# Reshaping a minibinder against a DUF1214 protein

Let's begin with a tyrosine. It sat on a strand of our target, a DUF1214 domain-containing protein from Pseudomonadota, offering its backbone for hydrogen bonds and its ring for packing.

Here is the target: MQSDDNKTFTFTYEDRIDLINRAAEYFWCTYMPKALSDTPATQYLMCLADNNGKLLEAGQLYKLTIPAKMPVKQFWALTVYNRDTMSFIYSESGRTTLSSYDLDKMAKNPDGSITLYVGPTAPPSKENNWIPTSGKRPLPAMRFYGPTDELNHKTFKLADFERA

And the starting minibinder, 71 residues long: SWVGFPVPESVSEQTVLEMMRLISLLPEKYQDNWKTFRRVIRRAMEIAAEGENEESFEEANEFMRRALAAN

Backbone model:
Amino acid sequence: MQSDDNKTFTFTYEDRIDLINRAAEYFWCTYMPKALSDTPATQYLMCLADNNGKLLEAGQLYKLTIPAKMPVKQFWALTVYNRDTMSFIYSESGRTTLSSYDLDKMAKNPDGSITLYVGPTAPPSKENNWIPTSGKRPLPAMRFYGPTDELNHKTFKLADFERA
Amino acid sequence: SWVGFPVPESVSEQTVLEMMRLISLLPEKYQDNWKTFRRVIRRAMEIAAEGENEESFEEANEFMRRALAAN
């Protein structure tokens, strides 16, 4: 087991995704029948690393593409926390969250998708698509309220954060 | 790289945030020991699933905190 499981410090993207998905599915199968029969659930996706398998860095600008059709019956929300303190990041604007309720104010891509930005400064003309990090190490969480079968059956895959 | 999991209404956001923080630290702590990393995750999930409430999630977080502090 140890020899089969010994990997270098840099996880491959697919190995990390597979391990995390199996852990989530185990939790979901054991937990879901009880929780969903009694109370509604919100699906969380926590960002562990960017598209290169590296933890998100302070001072770096990141981008995330949100497709026009998200697997929610109600709404989605991206919140960015301080990874070191697990609290909100204080910024001049006070913005910690962008959600589908903010879509009418955001710049949109030609295909109807949007690009969200997380980092120290907003790109030109993208202030409404941006969550400031104020020099802190970000920990993004995407929340899906009323998740649809596309999320549960993994036919939907949220893109990774990329360095902008 | 996203970790997905459901959050029932009986578990506070603060407890979920702490679990997310602890999960994010485990790969660095156990970078050369995947067997231990997988064991810690599995045990934390088993603890949380046993009660499926705030107390069991807090107990899982305490287990992960102890694993991170070990050495």

That tyrosine was Tyr44. The binder's opening strand paired with the target's backbone from Thr42 to Ala49, its first helix lay against target Tyr44, Tyr81 and Met86, and its second reached toward target Phe27. Every structure here, and every gain, loss or tie, was computed rather than measured. Each mutant was built on the best design so far, which I'll call the baseline.

## 1. S1Y+F57R

The S1Y+F57R mutant's predicted engagement with the target faded. Binder Ser1, at the strand's tip, had paired with target Leu48 and Ala49, while Phe57 in the binder's third helix had rested on target Tyr31. Crowding at the tip or losing that aromatic contact might have hurt, but no reliable pose emerged to tell us.

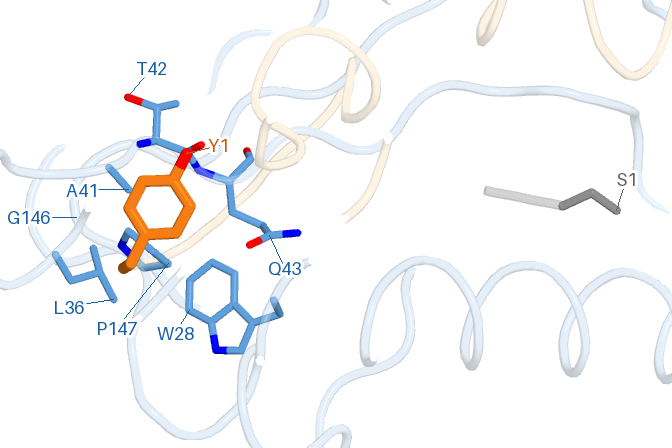
S1Y laid onto the earlier pose, with the old side chain gray, the new one orange, and target residues including Thr42 and Gln43 blue. Here and below, any dashes link polar atoms that lie close in one sampled model; some don't hold up in repeat predictions, and the text doesn't count them.

## 2. L17Y+E46D

Introduced into this binder, L17Y+E46D was a setback for predicted binding. Leu17, in the first helix, had nestled against target Tyr81 and Met86; Glu46, in the second, had no lasting partner. Tyrosine may have been too bulky for leucine's place, though the mutant's placement was uncertain.

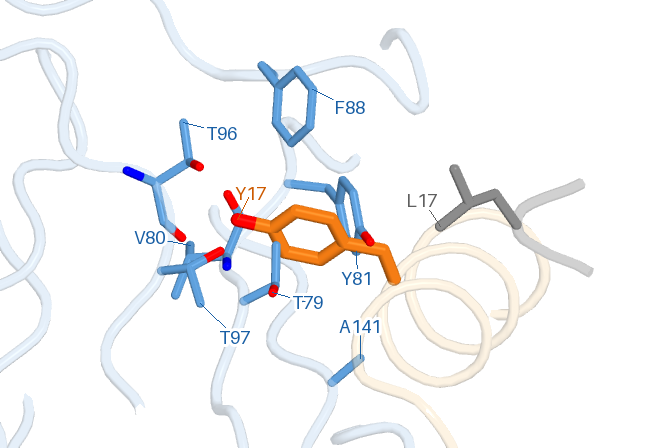
L17Y laid onto the earlier pose, with target Tyr81 and Phe88.

## 3. L17F+R38L

So, L17F+R38L versus the baseline: the mutant was predicted to bind more weakly. Arg38, in the second helix, had only grazed target Met1, and again no trustworthy pose appeared. Both aromatic replacements for binder Leu17 had now fared poorly, suggesting limited room beside target Tyr81, although neither was tested alone.

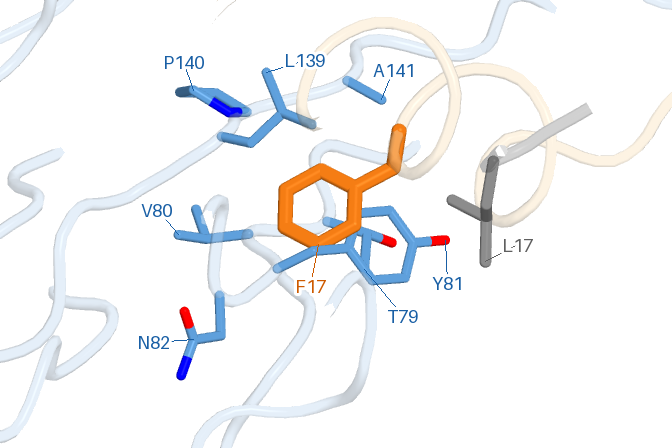
L17F laid onto the earlier pose, with target Tyr81 and Asn82.

## 4. G4P+P8E

Following G4P+P8E, the binder was expected to hold less tightly. On its strand, Gly4 had brushed target Gln43 through Leu45, and Pro8 had leaned on target Tyr31. Proline lacks the amide hydrogen used in strand pairing, and glutamate put charge at a nonpolar contact. With the pose unresolved, either explanation remained a guess.

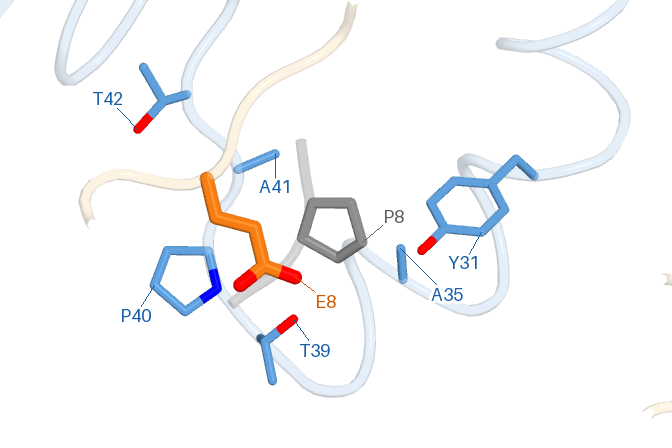
P8E laid onto the earlier pose, with target Tyr31 and Pro40.

## 5. Q31E+K35P

Predicted affinity for Q31E+K35P went up sharply, and it became the baseline. Neither binder position, 31 in a loop or 35 early in the second helix, held steady contact before or after. Yet the pose shifted: binder Trp2, Pro6 and Glu9 gained packing on target Pro140, Pro33 and Ala41 respectively, while binder Ser1 lost its pairing with target Leu48. Proline may have stiffened the helix's start, but the contacts don't directly explain the gain.

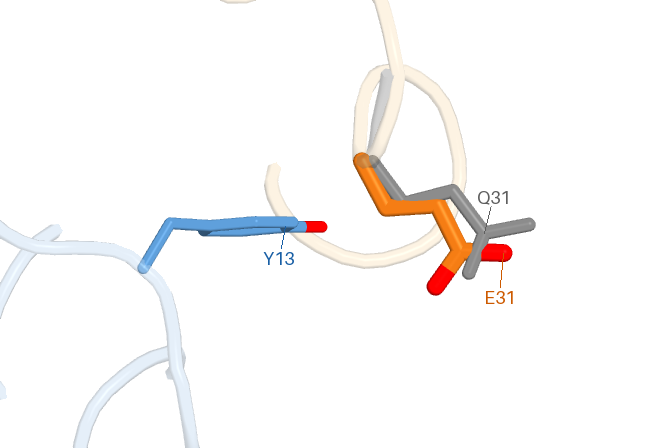
Q31E, with the old binder laid onto the new pose and target Tyr13 shown.

## 6. E9D+I41V

The E9D+I41V mutant's modelled grip weakened. In the binder's loop, Asp9 kept its backbone bond to target Pro40 and exchanged a hydrogen bond with target Gln74 for bonds to Thr42. In the second helix, Ile41 had packed against target Tyr26, Phe27 and Tyr31. The shorter valine lost those contacts, plausibly the greater cost.

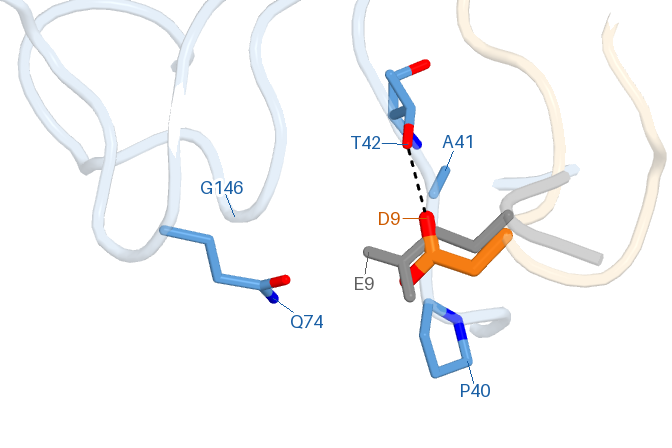
E9D with target Pro40, Thr42 and Gln74.

## 7. F5Y+R21Q

Bringing in F5Y+R21Q set predicted binding back. On the binder's strand, Tyr5 retained phenylalanine's packing against target Trp28, Tyr44 and Met46 and added Pro33, but lost the backbone hydrogen bond to target Gln43. Binder Gln21 still touched target Met86, as arginine had. Perhaps the extra hydroxyl nudged the strand out of line.

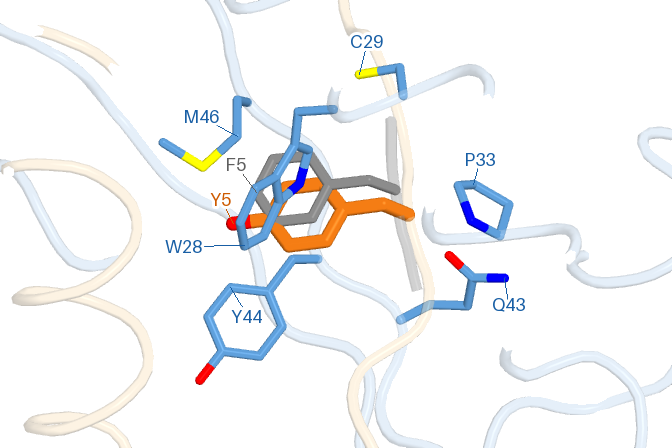
F5Y with target Pro33, Gln43 and Tyr44.

## 8. P6S+P27A

So, P6S+P27A versus the baseline: the mutant was predicted to bind far tighter, and both swaps were kept. On the strand, Ser6 traded proline's packing on target Pro33 and Leu36 for hydrogen bonds to target Gln43 and the Tyr31 backbone. In the first helix, Pro27 had touched target Leu19; alanine just skimmed Leu48 and Leu55 instead.

The pose moved too, restoring binder Ser1's pairing with target Leu48 and bringing binder Met20 onto target Tyr44. Serine may have let the strand settle, though the swaps shared the credit.

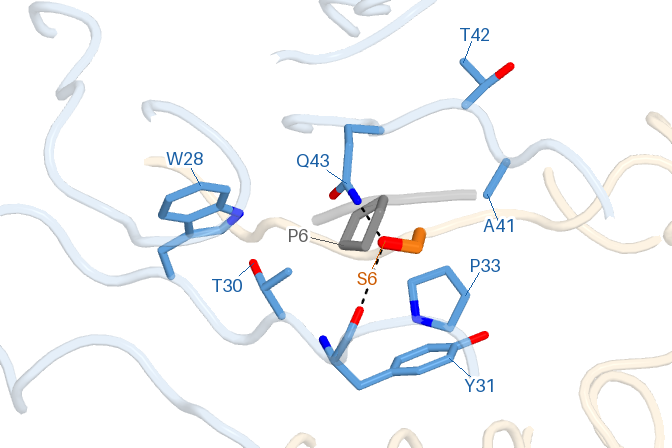
P6S with target Tyr31, Pro33 and Gln43.

## 9. W2L+V3F

After W2L+V3F, the binder was expected to bind less tightly. Its Trp2 had filled a hydrophobic pocket including target Leu45, Leu64, Met142 and Phe161, and hydrogen-bonded to the Ala159 backbone. Leucine, smaller and without a ring nitrogen, packed only against target Cys47 and Leu158. Its new backbone bond to target Phe27, and binder Phe3's added packing on target Met46, apparently couldn't compensate.

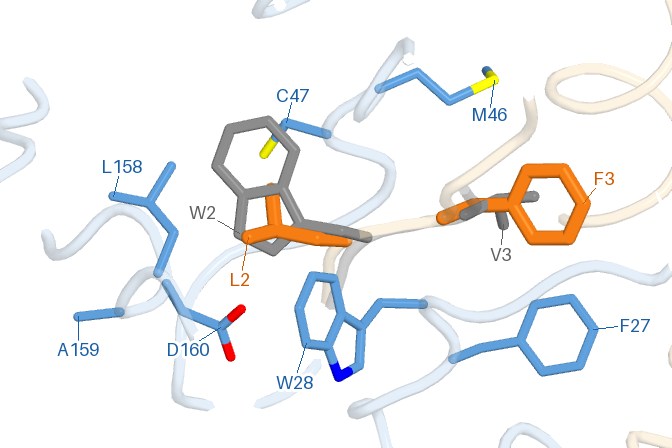
W2L+V3F with target Phe27, Met46, Cys47 and Leu158.

## 10. E28Y+F37I

Predicted affinity for E28Y+F37I went down. Glu28, in the first helix, had formed salt bridges with target Arg83 and Arg137; neutral tyrosine found no stable partner. In the second helix, Phe37 had covered target Phe27 and Leu48, whereas isoleucine met target Leu19 in a shifted pose. Lost charge pairing and lost aromatic packing could both have contributed.

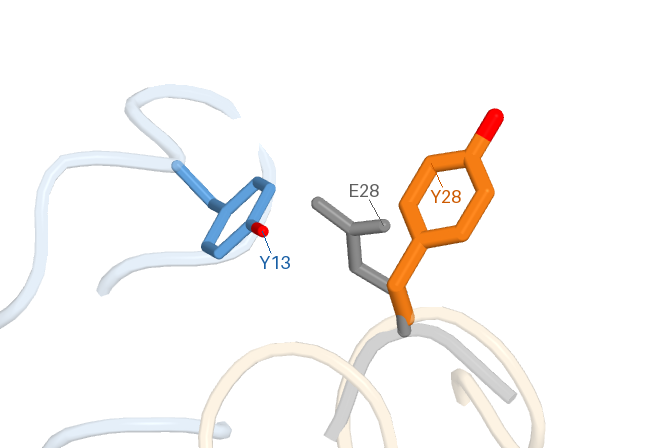
E28Y, with the old binder laid onto the new pose and target Tyr13 shown.

## 11. R38A+F57Y

The R38A+F57Y mutant's computed engagement remained about steady, so the baseline stood. Binder Ala38 gave up arginine's salt bridge with target Glu14 but still touched target Phe27. Binder position 57, by now off the interface, only brushed target Leu36 as tyrosine. That salt bridge seemed dispensable.

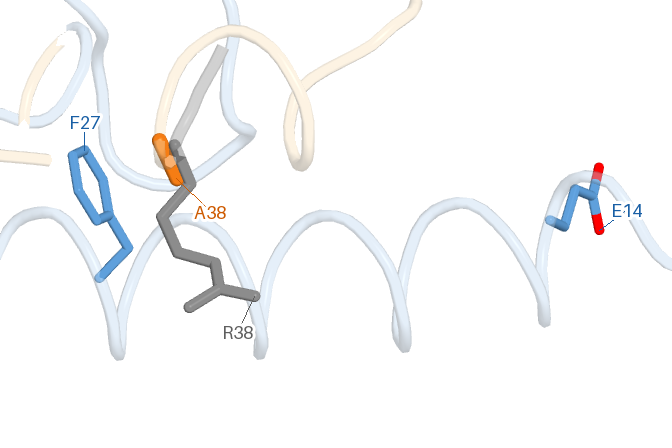
R38A with target Glu14 and Phe27.

## 12. S1M+E50D

Introduced into this binder, S1M+E50D was roughly neutral for predicted binding and wasn't kept. Binder Met1 preserved serine's backbone bonds to target Leu48, Ala49 and Asp160, adding some packing on Ala49. Position 50, in the second helix, had no steady partner either way. At the strand's tip, the backbone apparently did most of the work.

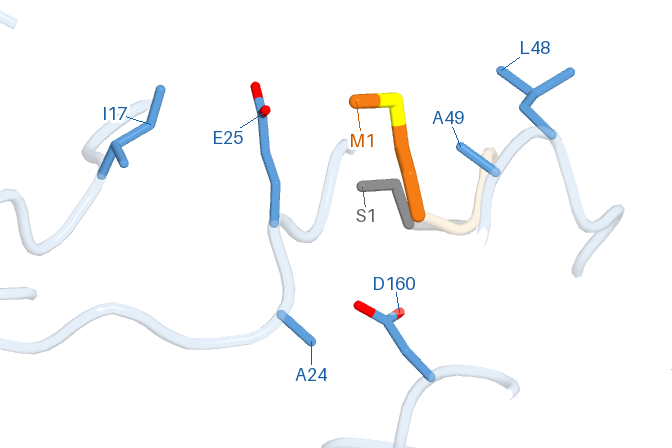
S1M with target Leu48, Ala49 and Asp160.

## 13. M19L+W34R

So, M19L+W34R versus the baseline: the mutant was predicted to bind tighter, and it took over. In the second helix, Trp34 had lain on target Phe27 and Leu48; arginine instead formed a salt bridge with target Glu25. Binder Gly4 also gained backbone pairing with target Phe27. Charge complementarity is a tempting explanation, but binder position 19, without steady target contact before or after, could have helped indirectly.

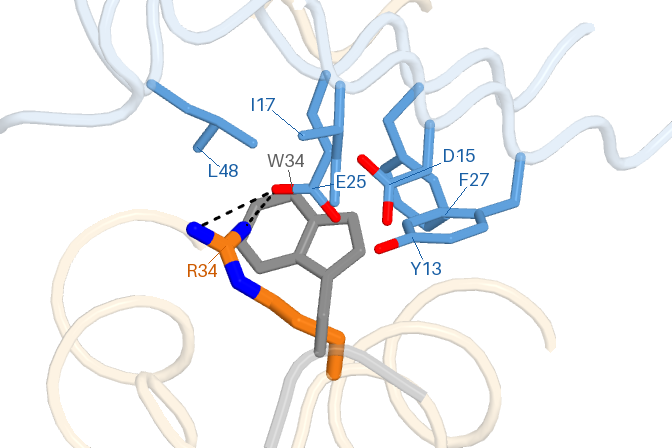
W34R with target Glu25, Phe27 and Leu48.

## 14. M20F+R42D

Following M20F+R42D, the binder was expected to hold far less tightly. Met20, in the first helix, had fitted among target Tyr44, Met46, Tyr81 and Met86. As the pose shifted, phenylalanine left both tyrosines for target Ala24 and Trp28, perhaps too rigid for methionine's space. Meanwhile, Asp42 in the second helix lost arginine's packing against target Phe11.

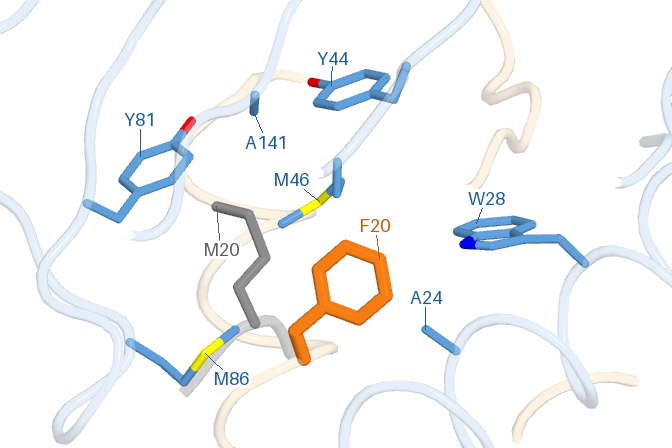
M20F with target Trp28, Tyr44, Met46 and Tyr81.

## 15. R38K+E46L

Predicted affinity for R38K+E46L stayed about the same, leaving the baseline in place. Binder Lys38 exchanged packing on target Phe11 and Tyr13 for salt bridges with target Asp15 and Glu25. Binder Leu46 touched target Phe9, as glutamate had. The strand lost its pairing with target Phe27, so gains and losses may have cancelled.

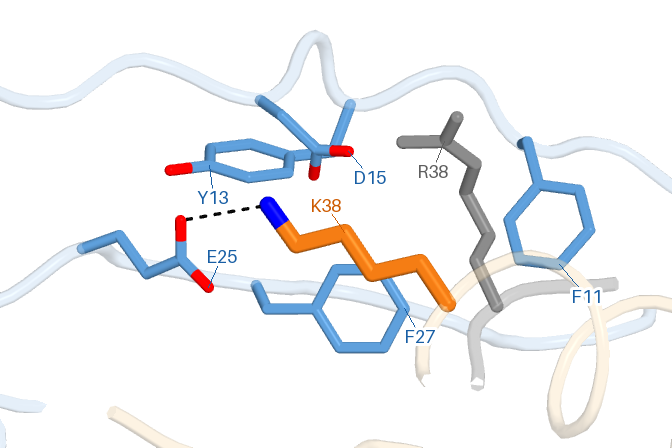
R38K with target Asp15, Glu25 and Phe27.

## 16. V3N+V16A

The V3N+V16A mutant's predicted engagement faded severely. On the strand, Asn3 kept the backbone bond to target Met46 but lost valine's packing on target Phe27 and Leu48, and the pose moved. A polar amide probably suited that greasy patch poorly. Ala16, in the first helix, still reached target Tyr44, though its smaller size may also have mattered.

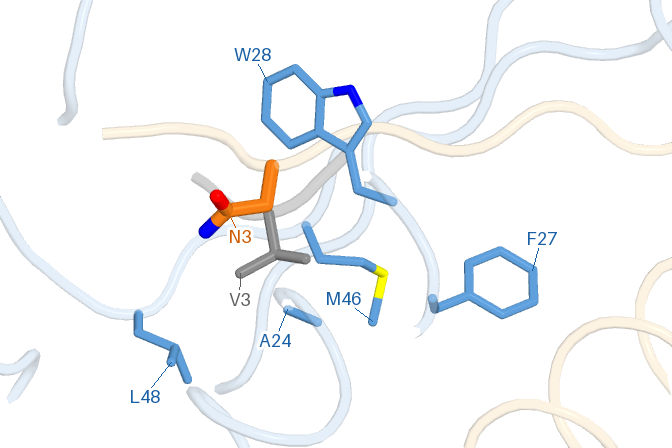
V3N with target Phe27, Met46 and Leu48.

## 17. F5L+M45Y

Introducing F5L+M45Y was a major setback for predicted binding. Binder Leu5 stayed against target Tyr44 but, like tyrosine earlier, lost the backbone bond to target Gln43. In the second helix, Tyr45 kept methionine's contact with target Cys29 while trading Phe9 for Tyr31. Binder Gly4 also came unpaired from target Phe27, suggesting that the disturbance spread beyond the swapped residues.

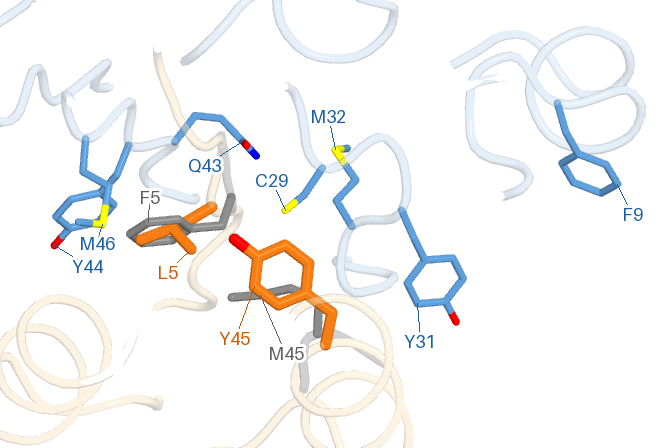
F5L+M45Y with target Phe9, Tyr31, Gln43 and Tyr44.

## What this target wants

The best design came from mutant 13. It carried P6S+M19L+P27A+Q31E+W34R+K35P and was predicted to bind far better than the starting design.

Here is its sequence: SWVGFSVPESVSEQTVLELMRLISLLAEKYEDNRPTFRRVIRRAMEIAAEGENEESFEEANEFMRRALAAN

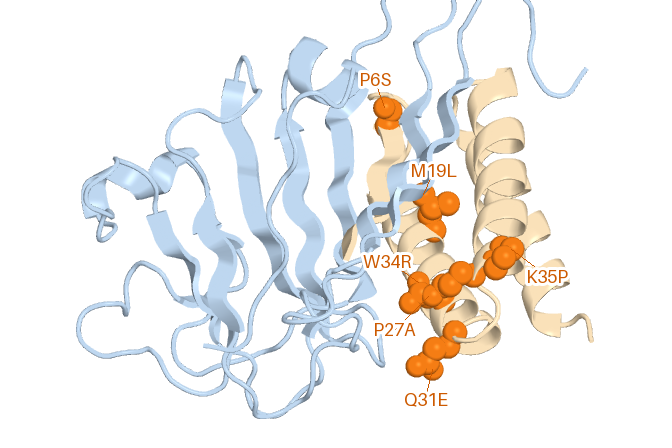
The whole final complex, with the target pale blue, the binder pale orange, and side chains that differ from the start as orange spheres.

So what did the predictions favor? First, a binder strand paired along the target's backbone, with Trp2 in the hydrophobic pocket, a nonpolar Val3, a small Gly4, a hydrogen-bonding Ser6, and Phe5 against our opening tyrosine, target Tyr44.

From the binder's helices, they favored nonaromatic hydrophobic residues, Leu17 and Met20, beside target Tyr81 and Met86, along with Phe37 over target Phe27 and a flexible Met45 near target Phe9. Matching charges completed the picture: binder Glu28 faced target Arg83 and Arg137, and binder Arg34 faced target Glu25. Binder positions 1, 38, 46, 50 and 57 tolerated some substitutions.

The predictions argued against shrinking binder Trp2 or Ile41, making position 3 polar, putting proline at 4, replacing Phe5, placing rings at 17 or 20, or removing the acid at 28. Because the swaps came in pairs, each of those preferences is an inference. And one large predicted gain came from positions with no steady target contact, so it is worth looking beyond the interface too.